Designing a minibinder against a DUF222 domain-containing protein

The target is a DUF222 domain-containing protein, possibly a single domain of it: MNHYAIRVRDHWTQHAPERMAALEDPERFFSDLGAQIAAEVSDLAGRLEENPALSVEMRRSSGQTYLKDASRRMTARKIAEEVMMNQHLAWAGDPSLPLDQAREEWEQTRASDENLIAWAERAQDSPYPMHSTVELEDKATEWALPTEFLLGLLEAEIPREYLEANREVLAEAATIRFLREVH

The starting binder: SSIIASFRSRNDNITIYKKDDLIIIILSKRDSNGKTSYYTLTYDKEEDKVYYDIKDEKILEFMIRILKAFL

Backbone model:
């Protein structure tokens, strides 16, 4: 059993004892999970080492190149460990609301995309331009949408059909807005 | 806290990690075969530069939109 397995097991013992008690084979479960986490950390650390920003940060440091390379690899591994452990511990340690359920609740209470349709229809019905470039950029930031997407919406013959044709862009924007709210 | 936001769906995980002057966005995507791919994008606030090695333009565009939400 590796150190990731031990950390997750200890976390379940403290924060999720009923889930712990429900396991048919706890030793195998945590051993398998620990091996999975080790593989995930290795894969993500490898991707982070290829990220030029870590290389740029290390170039600001004095010292020999092979020491800088070793420091970069240790930094990448530390970040990967924090990310993967957070993913696995958050699941175990929050008995009130998993992230999937929090997203679903947010979806039910968030501003409706109907507001975008109404906004576009009001702008199209106006005899005057309804917005400056700054106002449009502010709207884009509010909704986490590309500014060009809002321009296309304003110029669409039928704003509702424009949104229906672009559901993926709207779903991505909703995810970004959710990320802003849960941090 | 180094992790300032996270999101998990059935196949995707997104983590926003802050270290010094860096904002690091990590997207993991699980395909239909259960294989996970990792995509990373890093913003250096001191240099005002974005670093990535992402070839899929849709993924890159999405991750840049995530970054803009945290600037």

Nothing here rests on a binding measurement: all structures and outcomes are predicted.

1. The starting binder, our first template, receives F7E and E46I. F7, on strand 1, lies against target R103, T175, F178 and L179, while loop residue E46 forms a salt bridge with target R60. The mutant ranks higher and becomes the template. E7 keeps the ring's neighbours and adds a salt bridge to target R103, whereas I46 has no stable contact. The new charge pair is the likelier source of the gain, though the mutations are not tested apart.

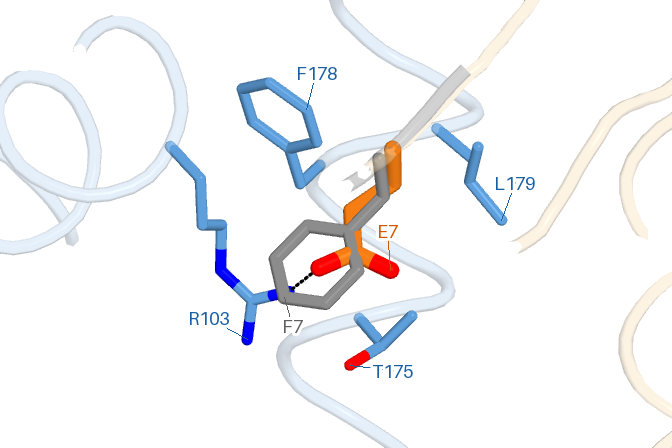
Binder mutation F7E beside target R103, T175, F178 and L179, with the old side chain gray, the new one orange and target residues blue. Here and below, any dashes link polar atoms that lie close in one sampled model; the text counts only contacts that most of the models share.

2. E7Y replaces the glutamate paired with target R103, and T40V replaces a strand 4 threonine that grazes target L44, L48 and N51. This pair ranks lower and is dropped. Y7 hydrogen-bonds to target R103, and V40 rests on target L48. A neutral hydroxyl is probably a poorer partner for arginine than a carboxylate is.

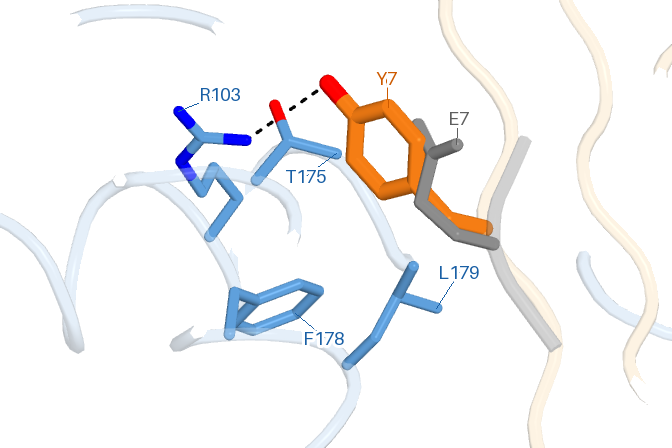
Binder mutation E7Y beside target R103, T175, F178 and L179.

3. This mutant combines N13G, Y38Q, T40V and I64K. N13, on strand 2, hydrogen-bonds to target Q87. On strand 4, Y38 lies against target D43 and L44, and T40 skims the patch around target L48. I64, in the helix, has no regular partner. The combination ranks higher, and all four mutations enter the template. G13 nearly loses target Q87, Q38 keeps the tyrosine's neighbours and makes a backbone hydrogen bond to target R47, V40 meets target L48, and K64 stays free. Elsewhere, binder E7 gains a backbone hydrogen bond to target Q87. Valine plausibly suits a leucine surface better than threonine does, but no single mutation can take the credit.

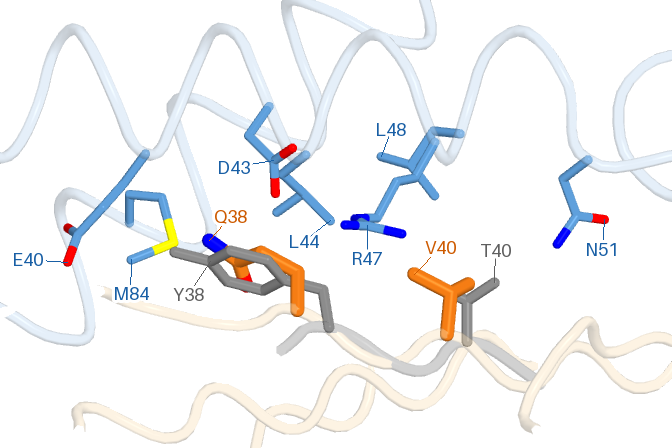
Binder mutations Y38Q and T40V among target residues including D43, L44, R47 and L48.

4. I4Q and R8G alter strand 1, and F62I and R65F the helix. I4 makes a backbone hydrogen bond to target H183, and R8 touches target L99 and bonds to the backbone of target Q87. F62 covers target E172, T175 and I176. R65 forms a salt bridge with target E172, hydrogen-bonds to the backbone of target A144, and lies along target P146 and I176. The mutant ranks far lower and is discarded. It cannot be placed reliably on the target, so no contacts are available to explain the fall.

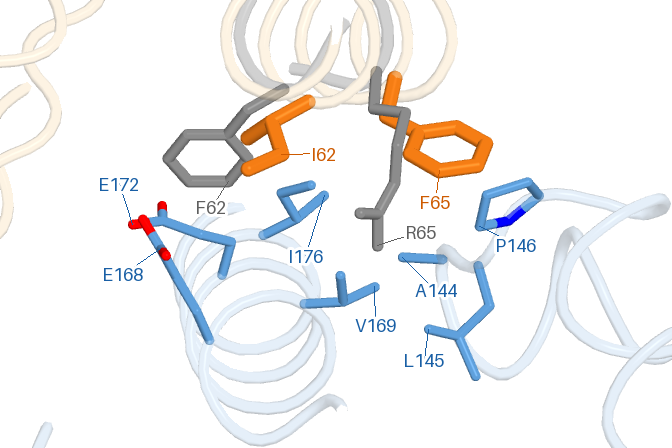
Binder mutations R65F and F62I near target residues including A144, P146, E172 and I176.

5. Next come E7F, I26V, R30K and S37T. E7 pairs with target R103. On strand 3, I26 touches target L44 and V83, and R30 touches target Q36, while S37 on strand 4 has no lasting contact. The result ranks lower, leaving the template in place. V26 keeps its partners, K30 only brushes target Q36, and T37 stays free. F7 still meets target F178 and L179 but cannot form the salt bridge, which is a likely cost.

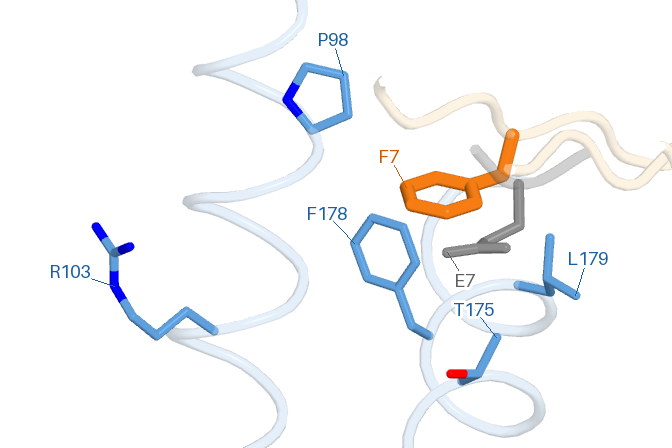
Binder mutation E7F beside target P98, R103, T175, F178 and L179.

6. I4A and S6A trim two side chains on strand 1, where I4 has its backbone hydrogen bond to target H183 and S6 hydrogen-bonds to target N86. The mutant ranks far lower and is not kept. Neither alanine holds a contact, binder I3 leaves target N86, and binder E7 loses its bonds to target Q87 and R103. Such widespread losses suggest that one or both original residues help seat the whole strand.

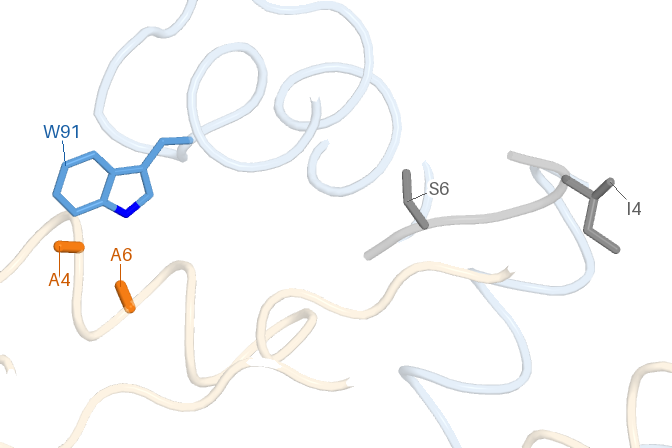
Binder mutations S6A and I4A with target W91, the old binder overlaid on the new pose.

7. Y17W enlarges a strand 2 tyrosine that rests on target I79 and E82 and hydrogen-bonds to the latter. F62I removes the ring lying over target E172, T175 and I176. Together they rank far lower, and the template stands. W17 still touches target I79 and bonds to target E82, but I62 reaches only target E172. Lost packing under the helix may be responsible, as may the bulk of the tryptophan.

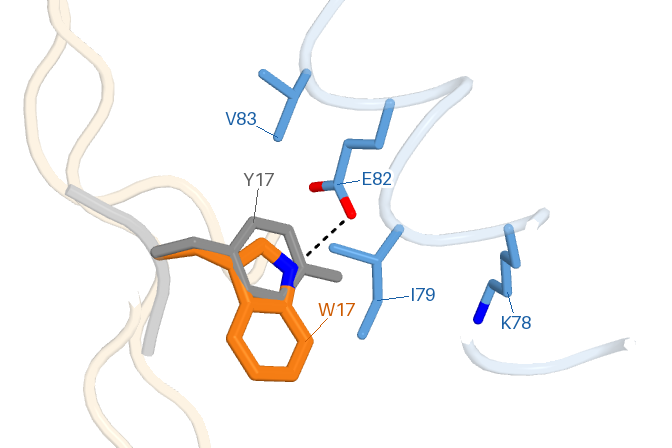
Binder mutation Y17W beside target K78, I79, E82 and V83.

8. S2N changes a loop residue in glancing contact with target E82, and V40M lengthens the side chain on target L48. This mutant ranks lower and is set aside. N2 remains marginal, while M40 reaches target R47 as well as L48. However, binder E7, R8 and I14 lose backbone-mediated hydrogen bonds with target Q87. The longer side chain may gain local contact by nudging the sheet out of position.

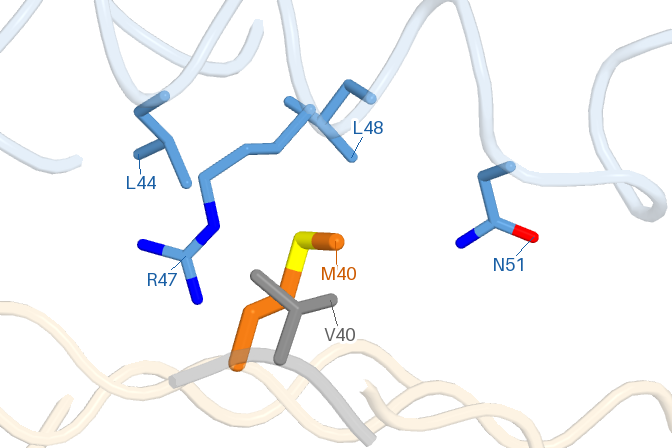
Binder mutation V40M beside target L44, R47, L48 and N51.

9. Y17I, T36N, V40I and Y51W all fall in the sheet. Y17 contacts target I79 and E82, T36 hydrogen-bonds to target E40, V40 sits on target L48, and Y51 lies over target P52 and A53. The set ranks lower, so none is retained. N36 preserves its hydrogen bond, and I40 adds target L44 and R47. I17 shifts to target V83 and loses the bond to target E82, while W51 only skims target N51 and A53. Losing the tyrosine contacts plausibly outweighs any extra packing.

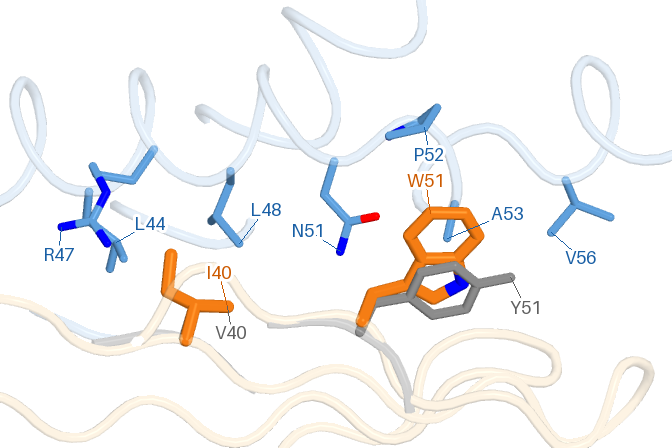
Binder mutations V40I and Y51W among target residues including L44, R47, L48, P52 and A53.

10. Here the mutations are S6D, R30K, R65F and A69L. S6 bonds to target N86, R30 touches target Q36, R65 links target A144 and E172, and helix residue A69 grazes target I176 and R180. The ranking is far lower, and the template is unchanged. D6 keeps its hydrogen bond, K30 loses contact, and L69 settles against target I176 and R180. F65 lies on the target loop from A144 to P146 but makes none of arginine's polar interactions, a probable contributor to the drop.

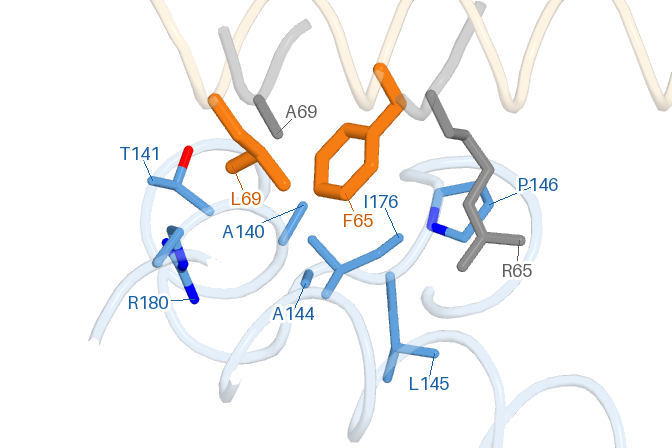
Binder mutations R65F and A69L near target residues including A144, L145, P146, I176 and R180.

11. L22M changes a strand 3 leucine set against target A53, L54 and E57, and I46D changes a loop residue just within reach of target R60. The mutant ranks about level with the template, which is retained. M22 loses target L54, and D46 forms a salt bridge with target R60. The effects may cancel, or both may be small, since a salt bridge on an exposed loop often contributes little.

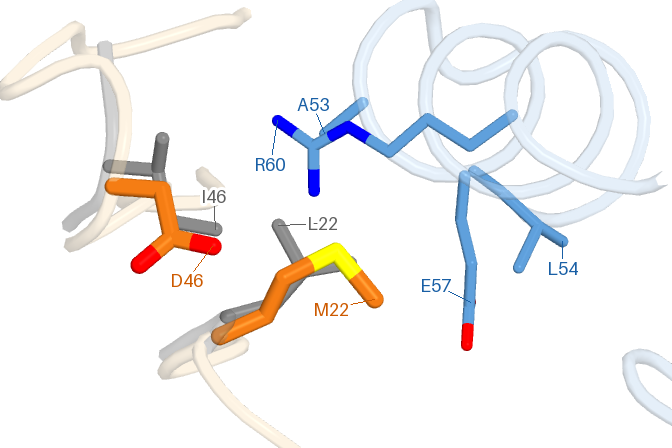
Binder mutations L22M and I46D beside target A53, L54, E57 and R60.

12. E7Y, D21G, F62L and F70M arrive together. E7 pairs with target R103, loop residue D21 has no settled partner, F62 covers target E172, T175 and I176, and F70, near the helix end, touches target L179. This combination ranks lower and is dropped. G21 stays free and M70 adds target H183, but Y7 lacks the salt bridge and L62 retains only target E172. The losses at positions 7 and 62 echo earlier mutants and seem the likeliest causes.

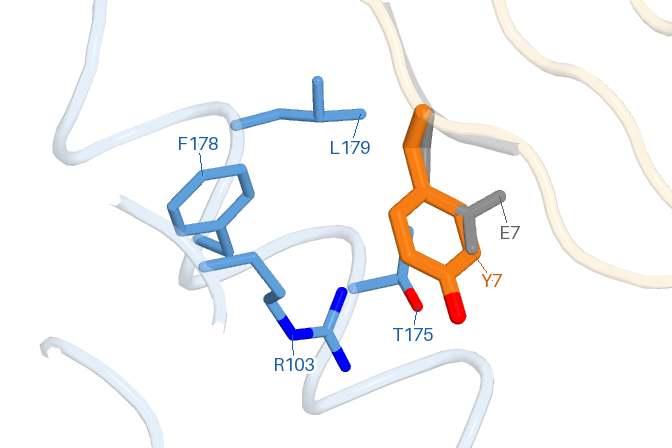
Binder mutation E7Y with target R103, T175, F178 and L179.

13. A5I enlarges a strand 1 alanine resting on target L179, and A69S adds a hydroxyl at the fringe of target I176 and R180. The pair ranks lower, and both alanines stay. S69 touches target R180, yet I5 has no stable contact despite its size, and binder E7 and R8 lose hydrogen bonds to target Q87. Isoleucine may not fit where alanine does, and so displace the strand.

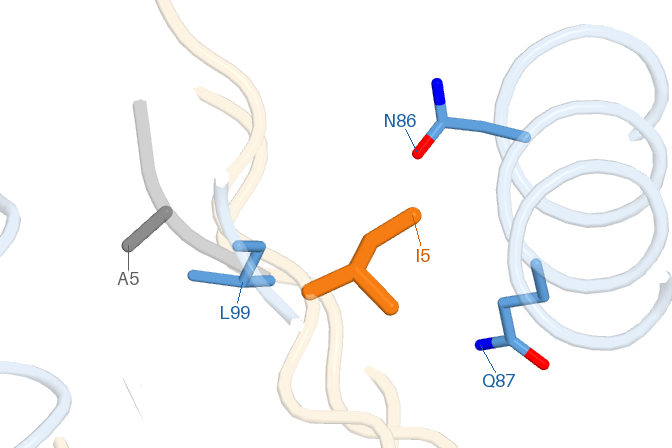
Binder mutation A5I with target N86, Q87 and L99, the old binder overlaid on the new pose.

14. D21Y puts a ring on the unengaged loop position, and R65I replaces the arginine bonded to target A144 and E172. The mutant ranks far lower and is discarded. Y21 gains contact with target E57. I65 still touches target P146 and I176, but the hydrogen bond and salt bridge are gone, and strand 1 also loses contacts. Hydrophobic contact alone appears insufficient at position 65.

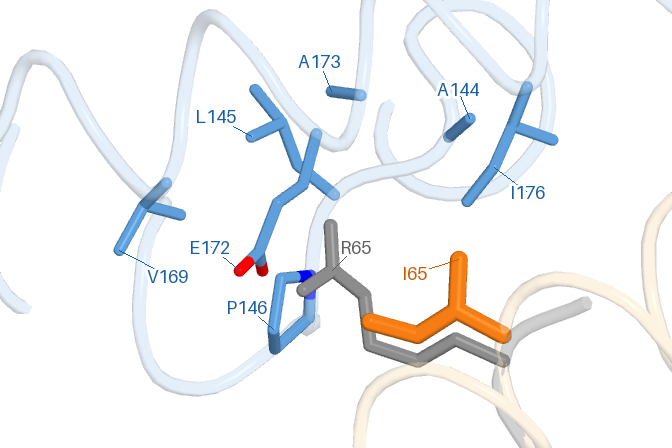
Binder mutation R65I near target residues including A144, P146, E172 and I176.

15. This mutant carries Y17L, Q38S, I46V and R65I. Y17 bonds to target E82, Q38 contacts target D43, L44 and R47, I46 brushes target R60, and R65 links target A144 and E172. It ranks far lower than the template, which stays. V46 touches target R60, but L17 keeps only target I79, S38 makes slight contact at most, and I65 disengages. Removing polar interactions from sheet and helix together probably accounts for the fall.

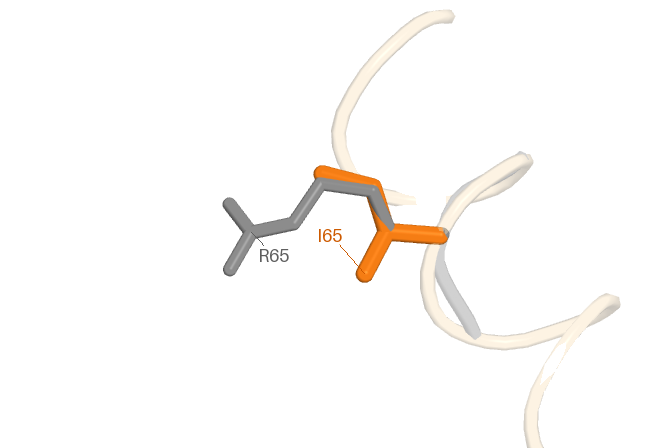
Binder mutation R65I, the old binder overlaid on the new pose, with no target residue close enough to draw.

16. D21N neutralizes the loop aspartate that lacks a partner, and F70M replaces the ring on target L179 with a flexible chain. The mutant ranks higher and becomes the template. N21 hydrogen-bonds to target E57 through both side chain and backbone, and M70 spreads across target L179, R180 and H183. An amide can presumably approach glutamate where a carboxylate is repelled, and methionine may follow the surface better. Neither is isolated, and F70M also appears in the lower-ranking mutant 12.

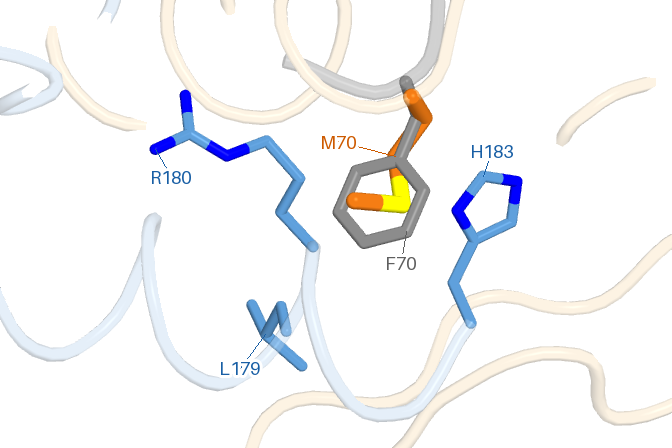
Binder mutation F70M beside target L179, R180 and H183.

Mutant 16 is the best design overall. It ranks far higher than the start, has a confidently predicted interface, and carries F7E, N13G, D21N, Y38Q, T40V, E46I, I64K and F70M.

Its sequence: SSIIASERSRNDGITIYKKDNLIIIILSKRDSNGKTSQYVLTYDKIEDKVYYDIKDEKILEFMKRILKAML

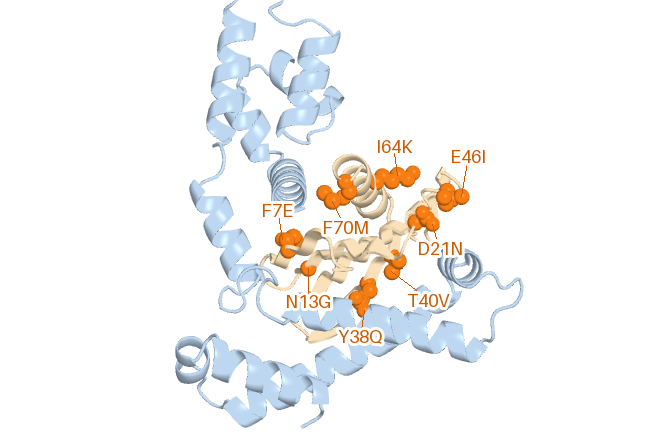
The whole final complex, with the target pale blue, the binder pale orange and side chains that differ from the start as orange spheres.

What does this target want from a binder? Every mutant carries several mutations, so the preferences at single positions are inferences. The predictions favor two charged binder residues that also pack: glutamate at 7, facing target R103, and arginine at 65, between target E172 and the backbone of target A144. They favor keeping phenylalanine at 62 over target T175 and I176, tyrosine at 17 against target I79 and E82, and I4, A5 and S6 along strand 1. With less certainty, they favor glutamine at 38 and valine at 40 along the target helix bearing R47, a neutral amide at 21 beside target E57, and methionine at 70 near the target's C-terminus.

The predictions disfavor aromatic rings at binder position 7, hydrophobic replacements at 65, aliphatic ones at 62, tryptophan or aliphatic residues at 17, and more bulk than alanine at 5 or valine at 40. Extra local contact tends not to pay when it comes with the loss of polar interactions at target Q87, R103 or E172.